# Side-chain swaps in a minibinder against a bacterial PD(D/E)XK domain protein

The target was a bacterial PD(D/E)XK endonuclease domain-containing protein, and the sequence used may cover only one domain. Its site combined strands and loops with a helix near the N-terminus, presenting both hydrophobic and positively charged side chains.

Target sequence: MIERANAFNTGIASEYLVLHKLYRLGLEAHLSQGNKKSIDIRVVLNDQKTLSIDVKSVRGYSSLIVNNVIARDNHFIVFVVYNNKFDEVGVIPEIFIVPSQDVVTLLTDFSGQKRIMKGKILDYKDKWEILRG

Starting binder, a helical design of 89 residues: SQASEESLANMRAMGPEEVLQMLAEEAEHILQVLDGGVSVEEFLRDFERIMGFLAYVREVFADDPEIQRVVTENEALAREARAEYFARQ

Predicted complex (target, then binder):
Amino acid sequence: MIERANAFNTGIASEYLVLHKLYRLGLEAHLSQGNKKSIDIRVVLNDQKTLSIDVKSVRGYSSLIVNNVIARDNHFIVFVVYNNKFDEVGVIPEIFIVPSQDVVTLLTDFSGQKRIMKGKILDYKDKWEILRG
Amino acid sequence: SQASEESLANMRAMGPEEVLQMLAEEAEHILQVLDGGVSVEEFLRDFERIMGFLAYVREVFADDPEIQRVVTENEALAREARAEYFARQ
């Protein structure tokens, strides 16, 4: 049986990792506030422009389940892939920065469940520069 | 009419080891949905997608006993997660 704490910790760890990277890149970023447990990150580029980021993560390596993606301007999905090494705290996961408009074109369907296969997003690895607007 | 054929082709393109990895990722997803604080309507949609995916894997890989066992384990986990979700409501 999979430990409940393990699934929750993956999501939380990944959101803070992305926020950490954004701050190290000199970007003003905030976790969004809300009553839901899903956390969005907002990047403030200037007084008139913000970006929104949804973080999706997986402990494994093959795919991430992505349902209900909304394709819109200034919205990005950041995928964090631990390659079965989540418990190795010195190992840096792979991070992929994908415009939401691209995500909807890259989905693979498995009888109604939509997934991003990691092989479809390899070109988005560490593309932090697309978050500059 | 081509959607179900494309779905079958996508699943059949997966080797058994990749399917087992996808099933492990599905189990992780089940727990994320339980703890995600989603509305009842969202939870039920996610639950239907989870059970549909598992039924589909069971059908496509009917001749693979290890996959069948892991599907059964995931179905049990999903049903436990559903019971826990509604117990919290």
């Amino acid at each position: 049986m999979i430990e409940r704490a393990n699934a929750f910790n993956t999501g939380i760890a990944s959101e803070y990792l992305v926020l950490h990277k954004l701050y190290r890149l000199g970007l003003e970023a905030h976790l969004s506030q809300g009553n839901k447990k899903s956390i969005d990150i907002r990047v403030v580029l200037n007084d008139q422009k913000t970006l929104s980021i949804d973080v999706k993560s997986v402990r494994g390596y093959s795919s991430l389940i992505v349902n209900n993606v909304i394709a819109r301007d200034n919205h990005f999905i950041v995928f964090v892939v631990y390659n079965n090494k989540f418990d190795e705290v010195g190992v840096i996961p792979e991070i992929f920065i994908v415009p939401s408009q691209d995500v909807v074109t890259l989905l693979t369907d498995f009888s109604g469940q939509k997934r991003i296969m990691k092989g479809k997003i390899l070109d988005y690895k560490d593309k932090w520069e697309i978050l500059r607007g | 009419s081509q959607a179900s054929e494309e779905s079958l082709a996508n699943m059949r393109a997966m080797g058994p080891e990749e399917v087992l990895q996808m099933l492990a990722e599905e189990a992780e997803h089940i727990l994320q949905v339980l703890d995600g604080g989603v509305s009842v309507e969202e939870f039920l949609r996610d639950f239907e997608r989870i059970m549909g995916f598992l039924a589909y894997v069971r059908e496509v890989f009917a001749d693979d006993p290890e996959i069948q066992r892991v599907v059964t384990e995931n179905e049990a986990l999903a049903r436990e997660a559903r019971a826990e979700y509604f117990a919290r409501q």

All structures and binding effects described here were computed, and none was measured. Each round changed the best design so far, the incumbent, and was judged against it.

## Round 1: threonine in place of Arg49

Threonine in place of Arg49, in the binder's third helix, was predicted to leave binding about the same and was not kept. The arginine had rested against target Asn67 and hydrogen-bonded to Asn68. The shorter threonine met target Gln113 instead.

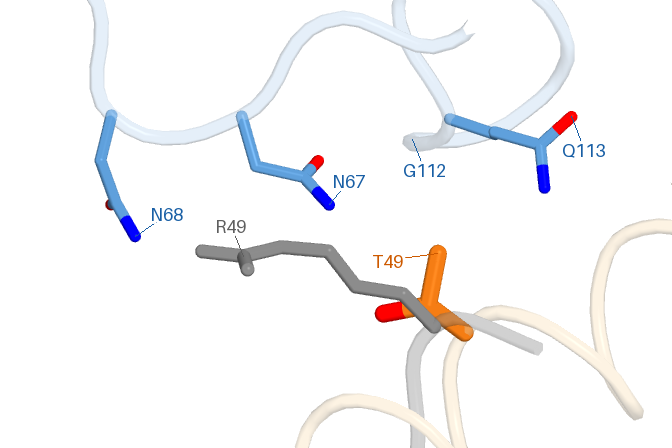
Threonine (orange) in place of Arg49 (gray), with target Asn67, Asn68 and Gln113 (blue). In every panel, a dashed line is a polar contact in that particular model; the text goes by what most predictions agree on, which may be fewer bonds.

## Round 2: glutamate in place of Pro16

Glutamate in place of Pro16 was computed to be neutral, so the incumbent stayed. Neither side chain made lasting contact with the target from this position in helix 2.

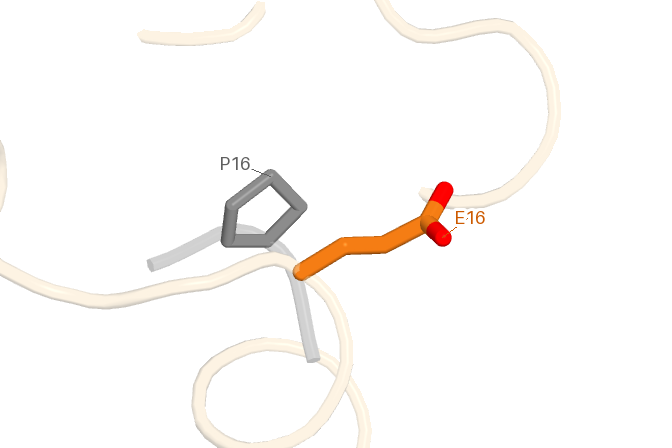
Glutamate in place of Pro16, with no target residue near enough to draw.

## Round 3: arginine in place of Glu18

Arginine in place of Glu18, in helix 2, was predicted to weaken binding greatly and was rejected. The glutamate had only grazed target Ser62 and Met117, yet the variant could not be placed reliably on the target. A longer, positive side chain may have been a poor match for a site bearing several arginines.

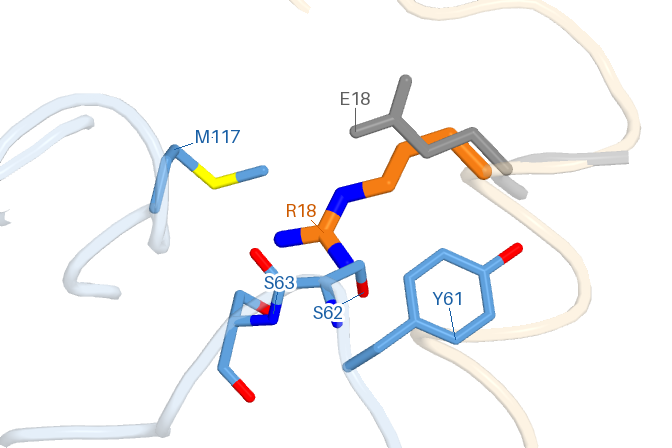
Arginine in place of Glu18, overlaid on the earlier pose beside target Ser62 and Met117.

## Round 4: histidine in place of Gln21

Histidine in place of Gln21, also in helix 2, was computed to be unfavorable and was dropped. Both residues lay against target Tyr61, but histidine traded the hydrogen bond to target Asn84 for one to Tyr61. Binder Leu31 and Asp35 also lost their packing against target Ile2 and Arg4, respectively, suggesting that the rigid ring shifted the helix.

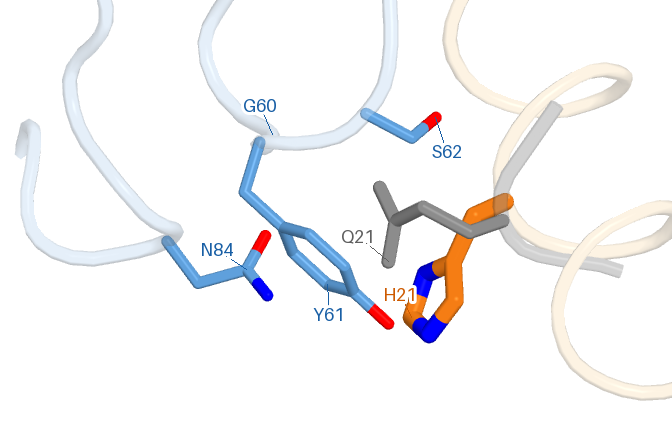
Histidine in place of Gln21, with target Tyr61 and Asn84.

## Round 5: glutamine in place of Arg49

With glutamine in place of Arg49, predicted binding hardly moved, and the starting design remained the incumbent. The amide hydrogen-bonded to target Asn67 rather than Asn68, while binder Met22 and Glu25 lost polar links to target Arg115.

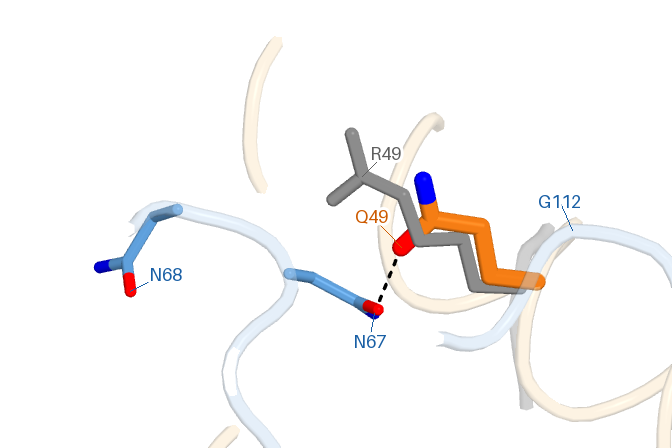
Glutamine in place of Arg49, near target Asn67 and Asn68.

## Round 6: histidine in place of Ala3, aspartate in place of Glu26

Histidine in place of Ala3 and aspartate in place of Glu26 were together predicted to strengthen binding, and both were carried forward. In the binder's opening loop, where alanine had no stable contact, histidine hydrogen-bonded to target Ser111. In helix 2, the shorter aspartate kept the hydrogen bond to target Gln113 and the salt bridge to Arg115, and added packing against Ile65. Either swap could have supplied the gain, as neither was tried alone.

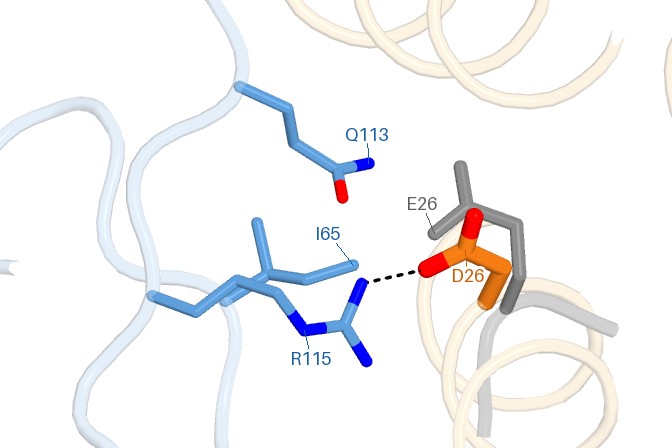
Aspartate in place of Glu26, with target Ile65, Gln113 and Arg115.

## Round 7: serine in place of Ile50

Serine in place of Ile50, in helix 3, was computed to be favorable and joined the incumbent. Both residues merely brushed target Gln113, so their own contacts did not explain the result. The smaller side chain may have let neighbors settle differently: binder Phe53 now reached target Arg115, although binder Asp26 and Glu28 lost salt bridges.

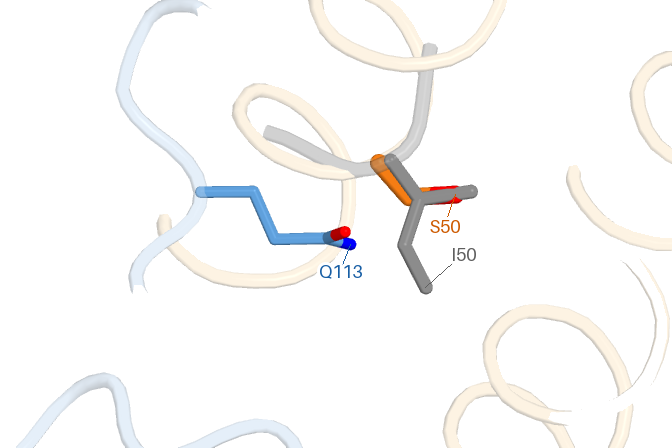
Serine in place of Ile50, beside target Gln113.

## Round 8: aspartate in place of Ser7

Aspartate in place of Ser7 made little difference to predicted binding and was set aside. The serine, in helix 1, had hydrogen-bonded to the backbone of target Ser111, whereas aspartate only skimmed target Asp109. That bond appeared dispensable.

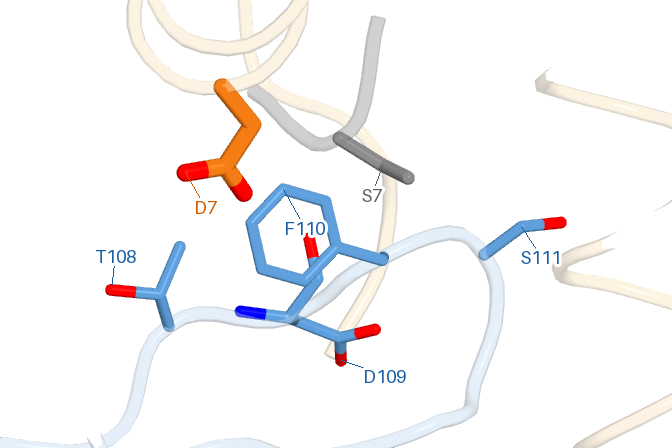
Aspartate in place of Ser7, with target Asp109 and Ser111.

## Round 9: tryptophan in place of Met14

Tryptophan in place of Met14 was predicted to weaken binding, and methionine stayed. From the loop after helix 1, the indole pressed against target Phe110 and Met117, which methionine had scarcely reached. However, binder Tyr56 lost contact with target Ser111, and binder Arg49 approached the similarly charged target Lys114. The bulk may have disturbed the surrounding fit.

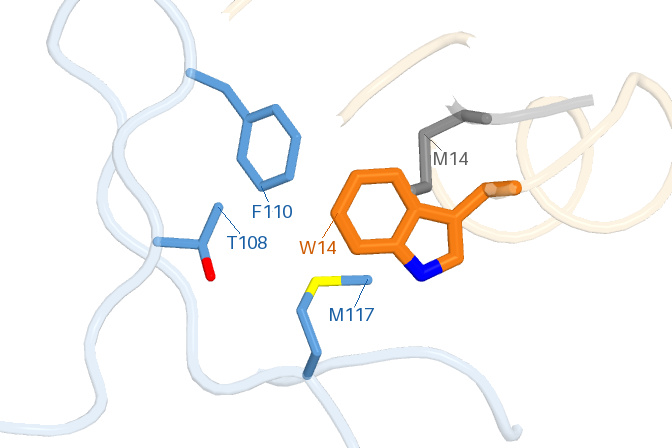
Tryptophan in place of Met14, with target Phe110 and Met117.

## Round 10: aspartate in place of Asn10

Computed binding was roughly unchanged by aspartate in place of Asn10, and the incumbent stood. From helix 1, asparagine had leaned on target Thr108 and Phe110 and hydrogen-bonded to the Asp109 backbone. Aspartate held none of these contacts, and why this cost so little was unclear.

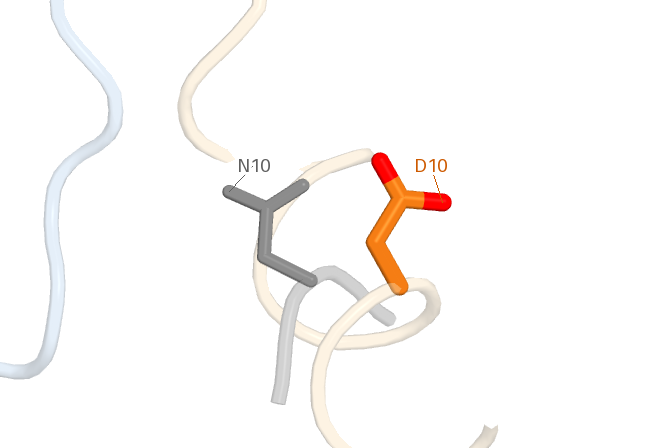
Aspartate in place of Asn10, with the old binder overlaid on the new pose and no target residue in range.

## Round 11: leucine in place of Tyr56

Leucine in place of Tyr56, in helix 3, was predicted to strengthen binding and was adopted. Like tyrosine, it sat against target Phe110 and Ser111. Binder Ser7 gained packing with both and a hydrogen bond to target Asp109, so the more compact hydrophobic residue may have let helix 1 draw closer.

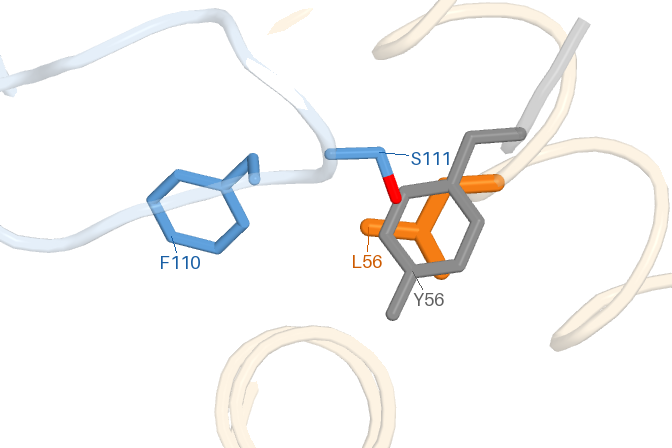
Leucine in place of Tyr56, with target Phe110 and Ser111.

## Round 12: phenylalanine in place of His3, aspartate in place of Gly37

Two loop swaps, phenylalanine in place of His3 and aspartate in place of Gly37, were jointly computed to be neutral, and neither was kept. Phenylalanine, whose ring lacks polar atoms, replaced the hydrogen bond to target Ser111 with packing. Aspartate just reached target Asn35, where glycine had no lasting contact.

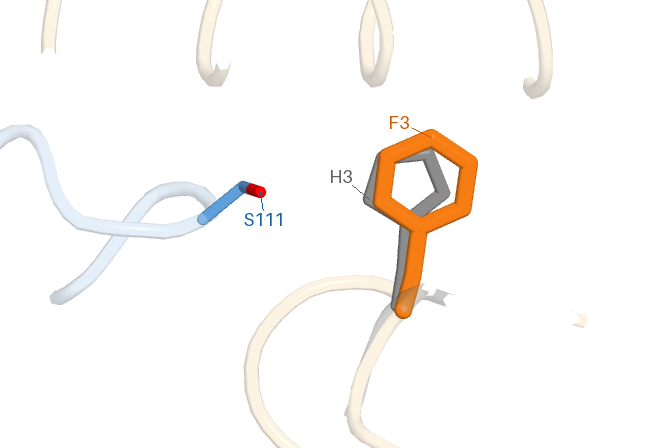
Phenylalanine in place of His3, beside target Ser111.

## Round 13: arginine in place of Gly52

Arginine in place of Gly52, in helix 3, brought no clear predicted change and was not retained. Glycine had lightly touched target Phe110 and Ser111, while arginine hydrogen-bonded to the Ser111 backbone. Binder Ser7 lost a bond to target Asp109, perhaps cancelling the benefit.

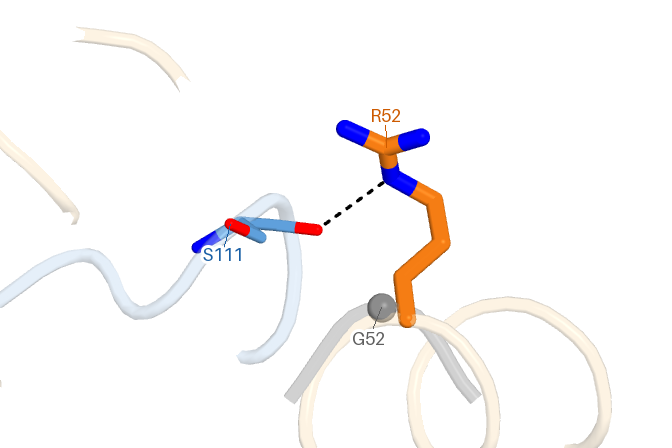
Arginine in place of Gly52, near target Ser111.

## Round 14: tryptophan in place of Gly36

Predicted binding stayed about level with tryptophan in place of Gly36, leaving the incumbent unchanged. Despite its size, this loop residue made only the same glancing contact with target Lys37 that glycine had.

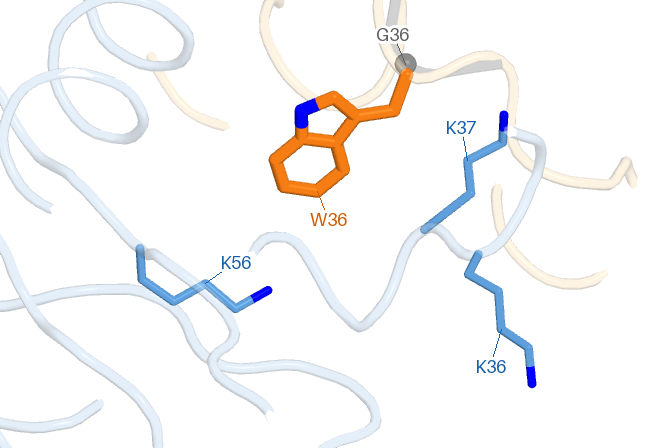
Tryptophan in place of Gly36, with target Lys36, Lys37 and Lys56.

## Round 15: threonine in place of Gln21 and Ser50

Threonine in place of both Gln21 and Ser50 was computed to have little effect, and the pair was passed over. Binder Thr21 still met target Tyr61 but gave up Gly60, Ser62 and the hydrogen bond to Asn84. Binder Thr50, like serine, grazed target Gln113. Losing the Asn84 bond alone therefore seemed unlikely to explain round 4.

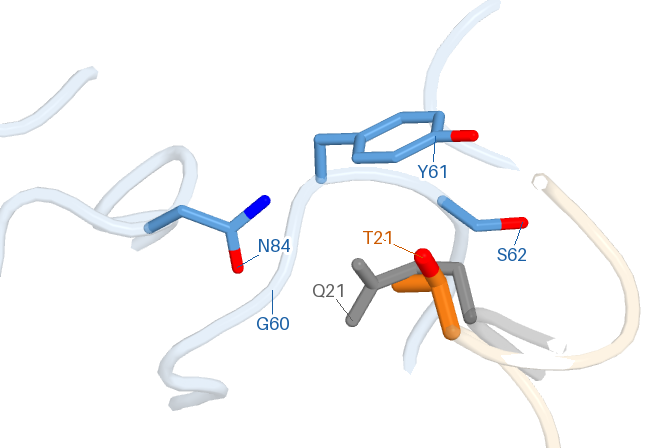
Threonine in place of Gln21, with target Gly60, Tyr61, Ser62 and Asn84.

## Round 16: glutamine in place of Asp35

Glutamine in place of Asp35 was predicted neither to strengthen nor to weaken binding appreciably, so aspartate remained. Both lay against target Arg4 from the end of helix 2. The neutral amide exchanged a salt bridge for a hydrogen bond to that arginine's backbone, apparently an even trade.

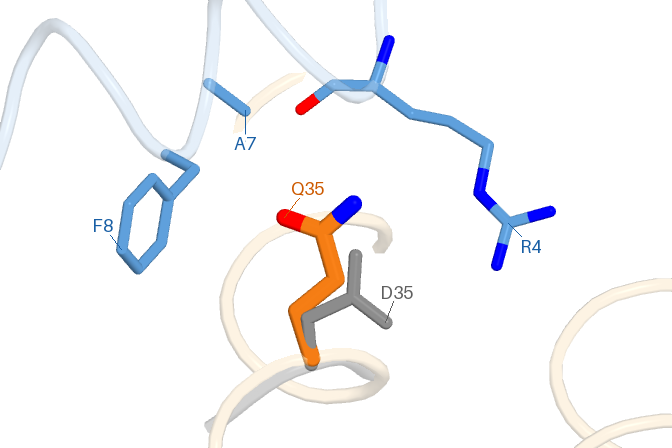
Glutamine in place of Asp35, with target Arg4, Ala7 and Phe8.

## Round 17: tryptophan in place of Gln32

Tryptophan in place of Gln32, in helix 2, was computed to be about neutral and was not taken up. Glutamine had rested on target Ala7, which the larger ring hardly touched.

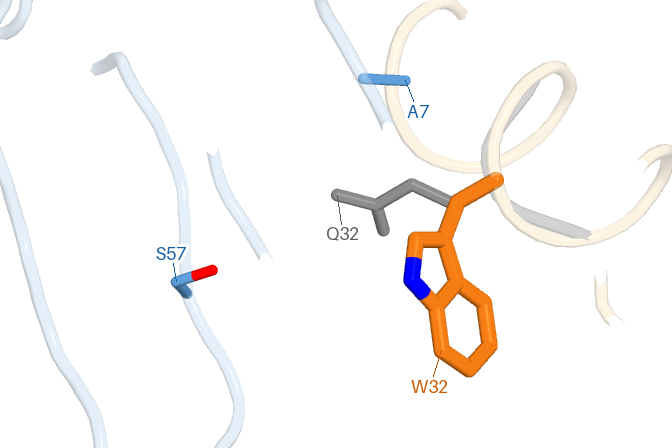
Tryptophan in place of Gln32, near target Ala7 and Ser57.

## The resulting design

The best design was the incumbent from round 11, predicted to bind far more strongly than the start and modelled with a confident interface. It carried histidine in place of Ala3, aspartate in place of Glu26, serine in place of Ile50 and leucine in place of Tyr56.

Final sequence: SQHSEESLANMRAMGPEEVLQMLAEDAEHILQVLDGGVSVEEFLRDFERSMGFLALVREVFADDPEIQRVVTENEALAREARAEYFARQ

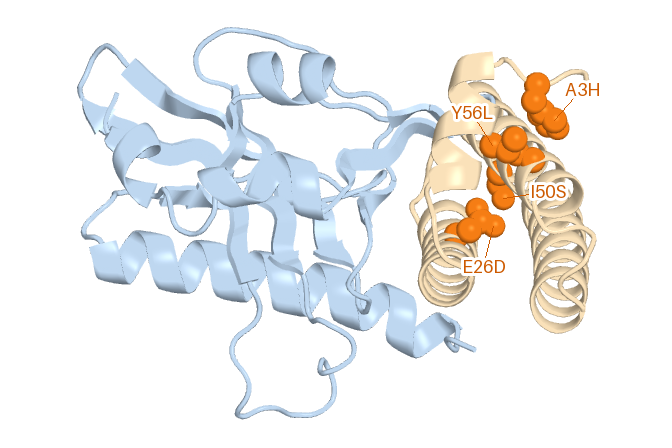
The final complex, with the target pale blue, the binder pale orange and side chains that differ from the start as orange spheres.

## What the target wanted from a binder

The predictions favored a design that surrounded target Phe110 with hydrophobic side chains: binder Met11, Met22, Phe53 and Leu56. Acidic residues met the target's positive charges, with binder Glu25 pairing with Arg115, Asp35 and Glu84 with Arg4, and Glu42 with Lys37. Binder Glu25 and Glu28 also hydrogen-bonded to the target backbone between Arg59 and Ser63. Of these binder positions, only 35 and 56 were varied, so the others' importance was inferred from contacts.

Smaller side chains were preferred at two places in helix 3, serine at 50 and leucine at 56. The predictions also favored hydrogen-bonding His3 combined with the short, acidic Asp26. They argued against histidine at binder position 21, tryptophan at 14 and, most strongly, arginine at 18, while extra bulk at 32, 36 or 52 offered no computed advantage.